A minibinder on the loops of a polysaccharide deacetylase

The surface covered by this binder, on a polysaccharide deacetylase family protein from Streptomycetaceae, consisted largely of loops rich in glycine, proline and aspartate, with a tryptophan on an adjoining helical segment. All structures and outcomes described here were computed by a structure prediction model, not measured, and real binding may differ.

Target sequence: MVTAAESRPVYELDAGRKVVAITVDDGPDPRYTPAVLALLDQYGIRACFFLIGENANAHPDLVREVAAHGHHIANHSWSHPDLSGLSAAKVRDELGRTSELLGRLTGRAPTWFRAPGGGWSPTVLKVGAELGMRPMAWSVDPQDWATPGTDVITKRLEKELRPGAIVLTHDGGGDRSQTVAALKAFLPMLIDSGYRFTAPPG

Starting binder, 71 residues: MSEEERKRRYQRQLRKLIALIRRRFPDDSPEGARMQRKLLSRLYRAGGDYDLKLQIVRKFEKEVQKSPAHR

A model of the two together, with the target as the first chain:
Amino acid sequence: MVTAAESRPVYELDAGRKVVAITVDDGPDPRYTPAVLALLDQYGIRACFFLIGENANAHPDLVREVAAHGHHIANHSWSHPDLSGLSAAKVRDELGRTSELLGRLTGRAPTWFRAPGGGWSPTVLKVGAELGMRPMAWSVDPQDWATPGTDVITKRLEKELRPGAIVLTHDGGGDRSQTVAALKAFLPMLIDSGYRFTAPPG
Amino acid sequence: MSEEERKRRYQRQLRKLIALIRRRFPDDSPEGARMQRKLLSRLYRAGGDYDLKLQIVRKFEKEVQKSPAHR
Repeated sequence: MVTAAESRPVYELDAGRKVVAITVDDGPDPRYTPAVLALLDQYGIRACFFLIGENANAHPDLVREVAAHGHHIANHSWSHPDLSGLSAAKVRDELGRTSELLGRLTGRAPTWFRAPGGGWSPTVLKVGAELGMRPMAWSVDPQDWATPGTDVITKRLEKELRPGAIVLTHDGGGDRSQTVAALKAFLPMLIDSGYRFTAPPG
Repeated sequence: MSEEERKRRYQRQLRKLIALIRRRFPDDSPEGARMQRKLLSRLYRAGGDYDLKLQIVRKFEKEVQKSPAHR
């Protein structure tokens, strides 16, 4: 059972060690997810993928591939709406359908979810907890979804990075060629700086 | 106009809009975060329709320009 303390959004890992969580939203997307997986494999990094139910339903083999690479599979709603304005019934449908599909595809129900755009509300948090999931936010946001340029994304990641960071990136929901290119620079820099990569808590 | 040209127009205008939001609101401001979340939701619903995405960006730019600037 998810407790009341576990139902508050997690913005960062425990500070005090040089650790970081890499998180990837909006996939799977056949144009970008394979490239992100290849980069993560190249550096031996496990990440957390917050998958959209519609995309998972359209690309079940990619969902299985993400899981087969040892990454955490997490819930990013069915259709990526702003959950914070929806009724409990609609939030439950968005999250519940997605968890059911991901559990069927991977053999394990997700234990983490992320509200699209960080649209948290008491209703969203309550429904997520009732479905057995903890809410994950982020502490580093390069805004890669806005396609500001690869160098801009990389510089934002470098400037905001700190021990315990939960880093937000995207492999779906639009043109993510800049995200892939930025990760090519960022991931080895993290390793060279002595960061360890970790799953989110729980 | 080709789909690639429509996509490039949209991306260019989106970059300008995000830069405007960041200039008027600090990165960690609640107002800036709400504006970007609202924009993201609207853009996601438009899917691959770049003409609609461009209309969304232009309309949202007007909304941002009417908001008071932070110091």

On the binder's first helix, K7 and Q11 made polar contacts with target D175, while L14, R15 and I18 lay along target residues W145 to P148. Binder R22 and, from the second helix, Q36 hydrogen bonded to target Q143. Further along that helix, R37 paired with target D82, L40 rested against target H80 and W145, and Y44 met target I52, H80 and G173. Each mutant was made from, and compared with, the best design so far, called the reference.

The R22K mutant was predicted to bind the target worse. Lysine kept the hydrogen bond to target Q143 and, like arginine, sat near the positive charge of target R156. Binder I18 lost its contact with target A146, which suggested a small shift in packing, but the contacts at position 22 did not explain the result.

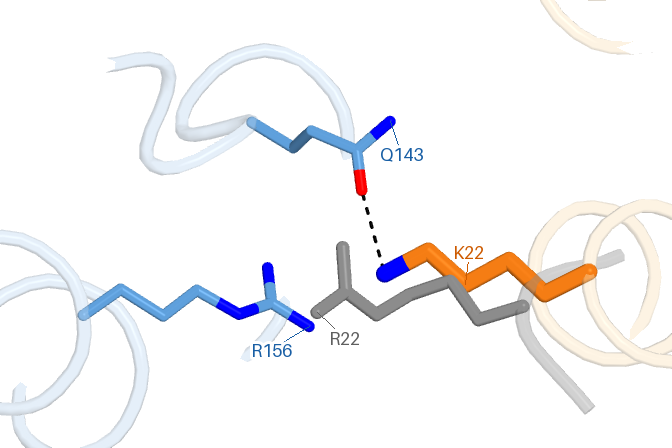
R22K beside target Q143 and R156, with the old side chain in gray, the new one in orange and target residues in blue. These views use one predicted model apiece and draw its polar contacts as dashes; the text goes by what most predictions agree on, which may be fewer bonds.

Applied to the reference, K7R disfavored binding in the model. The lysine had formed a salt bridge with target D175, and the mutant could not be placed reliably on the target. Since the charge was conserved, the size or geometry of the charged group probably mattered.

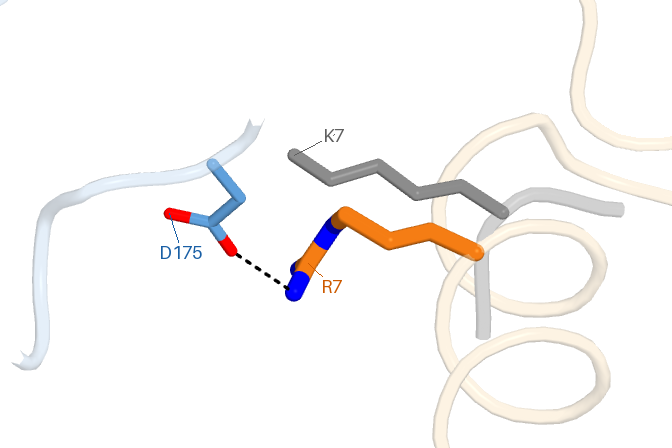
K7R beside target D175.

In this binder, R22W was predicted to be highly detrimental to binding. No dependable arrangement of the complex emerged. A bulky, rigid indole may have been a poor substitute for the flexible arginine that had reached target Q143, even though it removed a like charge near target R156.

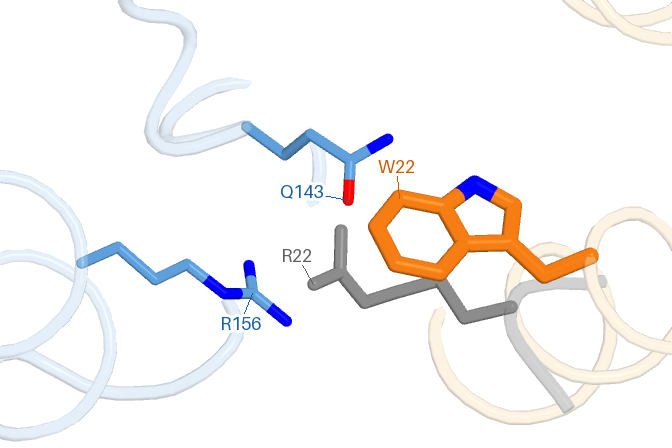
R22W with target Q143 and R156.

The mutant carrying K7H and Y44N was expected to bind far worse, and its position on the target was uncertain. Histidine, short and mostly uncharged, was unlikely to preserve the salt bridge to target D175, and asparagine offered much less surface than tyrosine to target I52, H80 and G173. Either mutation could have been responsible.

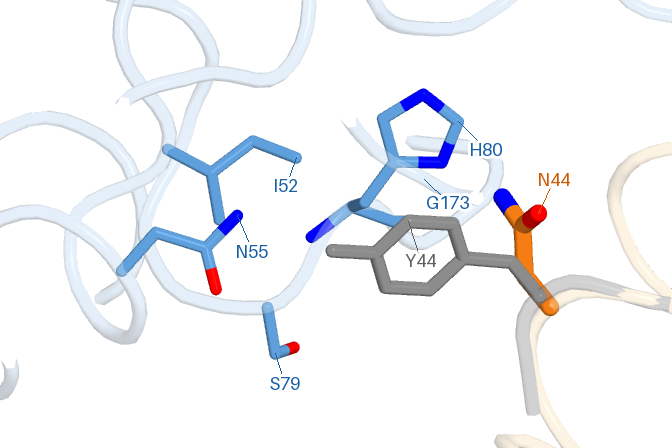
Y44N, overlaid on the reference pose, with target I52, H80 and G173.

Together, L14F and R37M strongly disfavored modelled binding, leaving no well-defined complex. Binder L14 had touched target A146, while R37 had lain across target G117 and G119 and formed a salt bridge with D82. Crowding by phenylalanine and the loss of charge with methionine were both plausible causes.

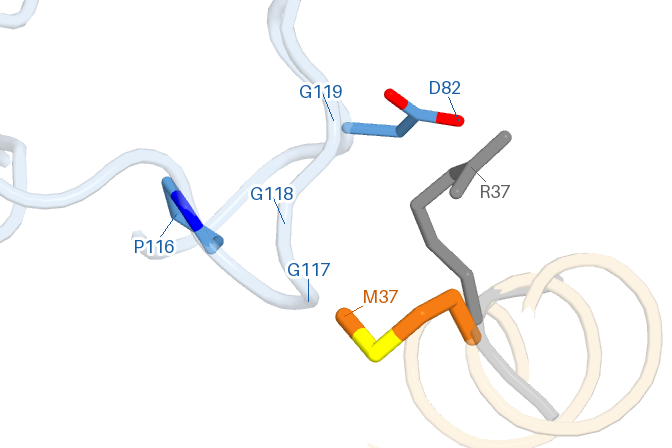
R37M, overlaid on the reference pose, with target D82 and P116 to G119.

R22Y was predicted to be very harmful to binding. Tyrosine could in principle have replaced the hydrogen bond to target Q143, but the model found no convincing fit. With lysine and both aromatic residues faring worse, the position seemed to suit arginine's long reach and polar tip. The starting design remained the reference.

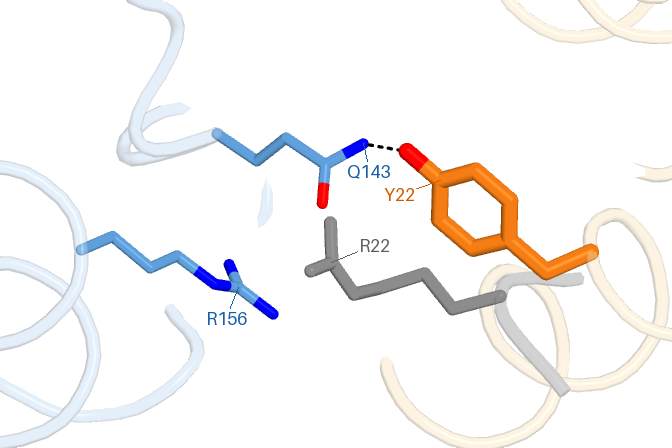
R22Y with target Q143 and R156.

The S41F mutant was predicted to bind the target better. On the second helix, serine had only grazed target P81 and D82, whereas phenylalanine settled against both and also reached H80, P116 and G117. The ring apparently filled an unused space, where proline rings and exposed backbone offered suitable packing surfaces. This mutant became the reference.

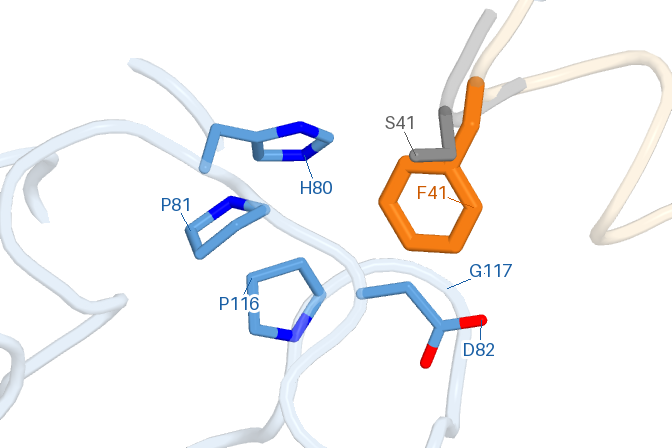
S41F among target H80, P81, D82, P116 and G117.

Applied to the new reference, Q36Y was computed to be binding-neutral. This second-helix position gave up its hydrogen bond to target Q143 and instead laid an aromatic ring against target W145. The gain and loss may have roughly cancelled, and the mutation was not kept.

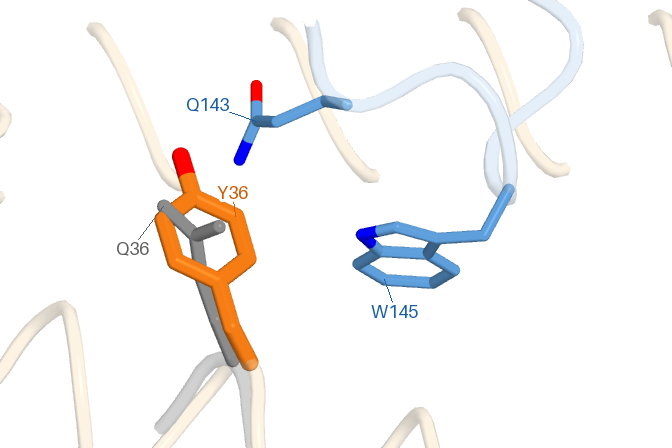
Q36Y with target Q143 and W145.

The combination of R15W and R37Y was predicted to be severely detrimental to binding. Binder R15 had rested on target P148, and R37 had paired with target D82. The aromatic replacements added bulk and removed positive charge facing an aspartate-rich surface, but without a trustworthy structure neither could be singled out.

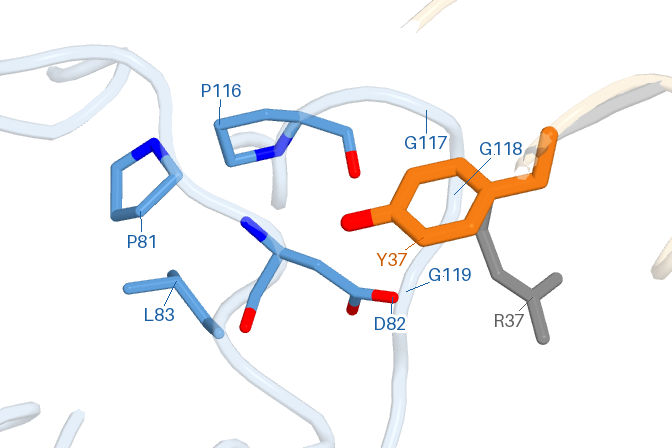
R37Y, overlaid on the reference pose, with target D82, G117 and G119.

The mutant with I18L and L40R was expected to bind about as well as the reference. R40 kept leucine's contact with target W145 and added a salt bridge to target D26 and a hydrogen bond to H170. However, L18 only brushed target A146, where isoleucine had engaged both W145 and A146. Binder Q11 also lost its bond to target D175, and R15 its contact with target P148. These losses perhaps offset the new polar contacts, and neither mutation was retained.

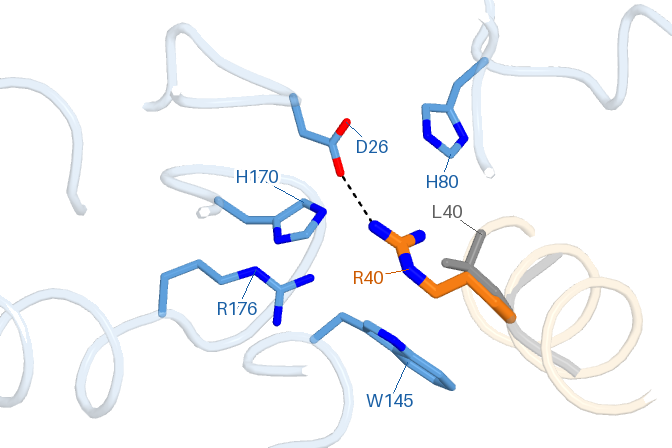
L40R with target D26, H80, W145, H170 and R176.

Introduced into the reference, R37L and F41R strongly disfavored predicted binding, and the binder's placement became unreliable. The pair removed both the arginine paired with target D82 and the ring lying against target P81 and P116. Supplying an arginine one helical turn along evidently did not compensate.

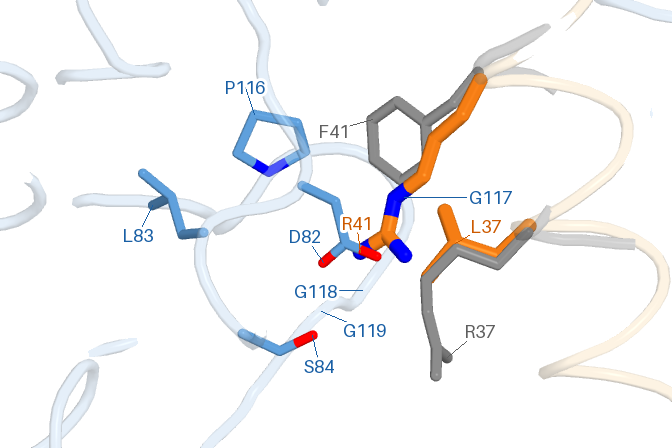
R37L and F41R, overlaid on the reference pose, with target D82 to S84 and P116 to G119.

In this binder, R15N with R37S was predicted to be detrimental to binding. N15 still touched target P148, and S37 hydrogen bonded to the backbone of target G117, but the salt bridge to target D82 and the packing along the glycines were gone. Binder Q11 also let go of target D175. The contacts pointed toward position 37, although its effect was not isolated.

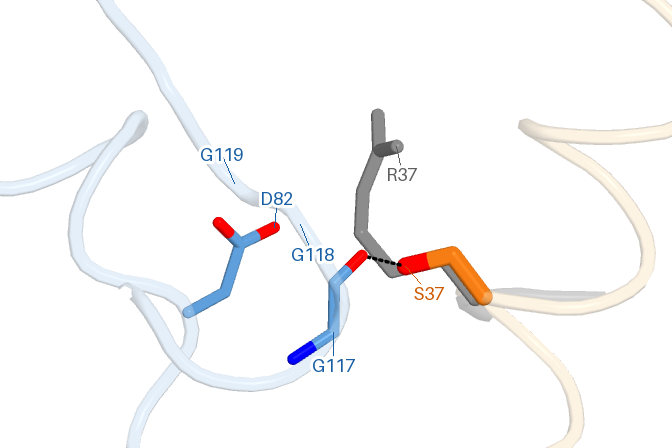
R37S with target D82 and G117 to G119.

The mutant combining Q36L and F41W was computed to bind far worse, with no clear mode of binding. Leucine could not hydrogen bond to target Q143, though Q36Y had lost that bond without evident cost. Tryptophan may have been too large for the space by target P81 and P116, but a contribution from Q36L could not be excluded.

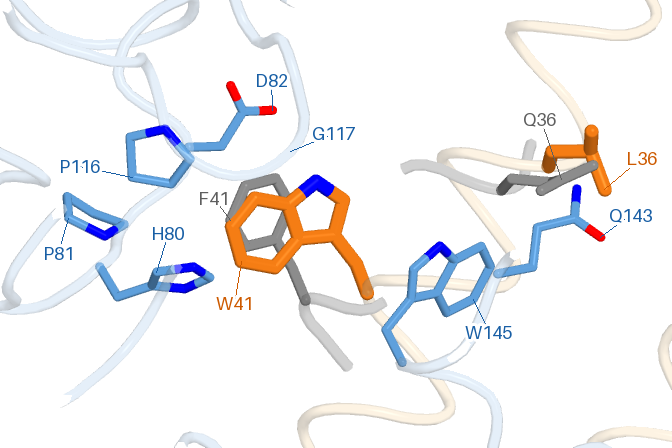
Q36L and F41W with target H80, P81, P116, Q143 and W145.

Applied to the reference, Q11L strongly disfavored binding in the model. The first-helix glutamine had touched target T147 and hydrogen bonded to target D175, and the mutant gave no reliable complex. That bond had also vanished in the neutral I18L and L40R mutant, so a nonpolar branched side chain in polar surroundings was perhaps the larger problem.

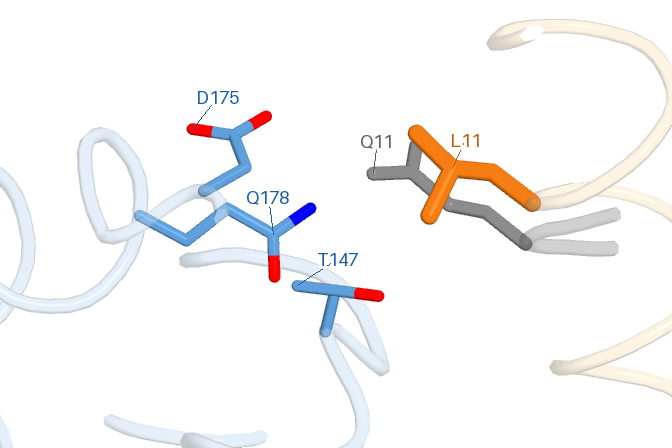
Q11L with target T147, D175 and Q178.

L39K was predicted to be highly detrimental to binding. The second-helix leucine had made only glancing contact with target W145, and the mutant's interface was unresolved, so contacts explained little. Lysine may have brought charge into a hydrophobic area or disturbed the binder's own packing.

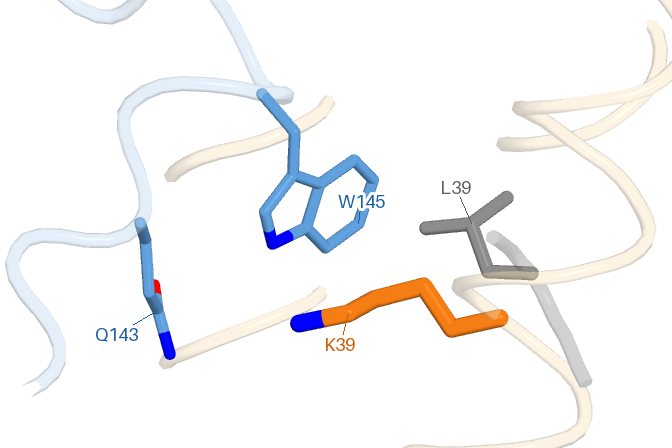
L39K with target Q143 and W145.

The mutant carrying Y10H and L14A was predicted to bind far better. Tyrosine had made no consistent target contact, whereas H10 lay against target T147 and hydrogen bonded to it and to the backbone of A146. A14 met target P148, where leucine had met A146. Binder Q11 moved from target T147 and D175 to P148 and G149, and binder R15 from target P148 to V152. The smaller side chains may have let the first helix reseat on this loop, though neither mutation was tested alone. Both entered the reference.

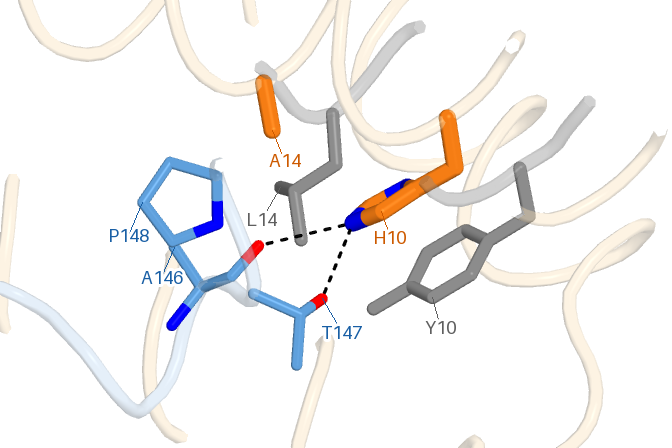
Y10H and L14A with target A146, T147 and P148.

Applied to that reference, Y50M strongly disfavored predicted binding and was discarded. From the third helix, tyrosine had leaned on target D175 and hydrogen bonded to it. The mutant could not be positioned with certainty, plausibly because methionine supplied neither the hydroxyl nor the flat ring.

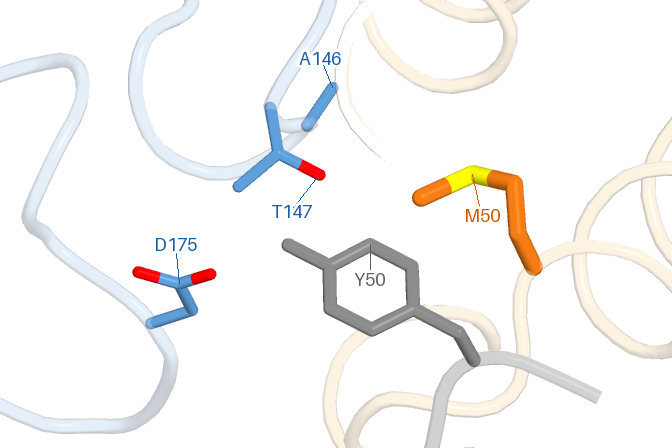
Y50M, overlaid on the reference pose, with target A146, T147 and D175.

The best design carried Y10H, L14A and S41F. Its interface was modelled with confidence, and it was predicted to bind far better than the starting binder.

Final sequence: MSEEERKRRHQRQARKLIALIRRRFPDDSPEGARMQRKLLFRLYRAGGDYDLKLQIVRKFEKEVQKSPAHR

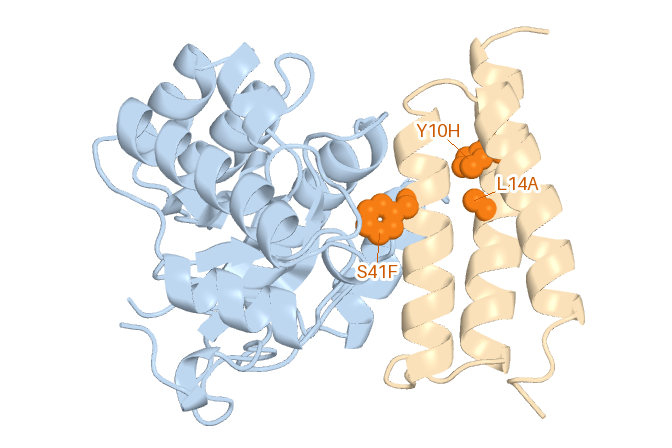
The whole final complex, with the target in pale blue, the binder in pale orange and the side chains from Y10H, L14A and S41F as orange spheres.

On the second helix, the predictions favored phenylalanine at binder position 41, against the target's H80 to D82 and P116 to G117 loops, with R37 nearby to pair with target D82. Every mutant lacking R37 fared worse, although each carried another mutation. Binder L39, L40 and L43 gave target W145 a hydrophobic cover, and Y44 extended the packing to target I52. Position 36 accepted glutamine or tyrosine.

Along target A146 to G149, the predictions favored a hydrogen-bonding histidine at binder position 10 combined with a small alanine at 14, with glutamine retained at 11. In the final model binder R15 formed a salt bridge with target D151, while K7 and Y50 held target D175 by a salt bridge and a hydrogen bond. The predictions argued against aromatic residues at binder position 22, leucine at 11, lysine at 39, methionine at 50 and, less certainly, tryptophan or arginine at 41. Even exchanging lysine and arginine at 7 or 22 was unfavorable, which suggested that this surface required a matching shape as well as a suitable charge.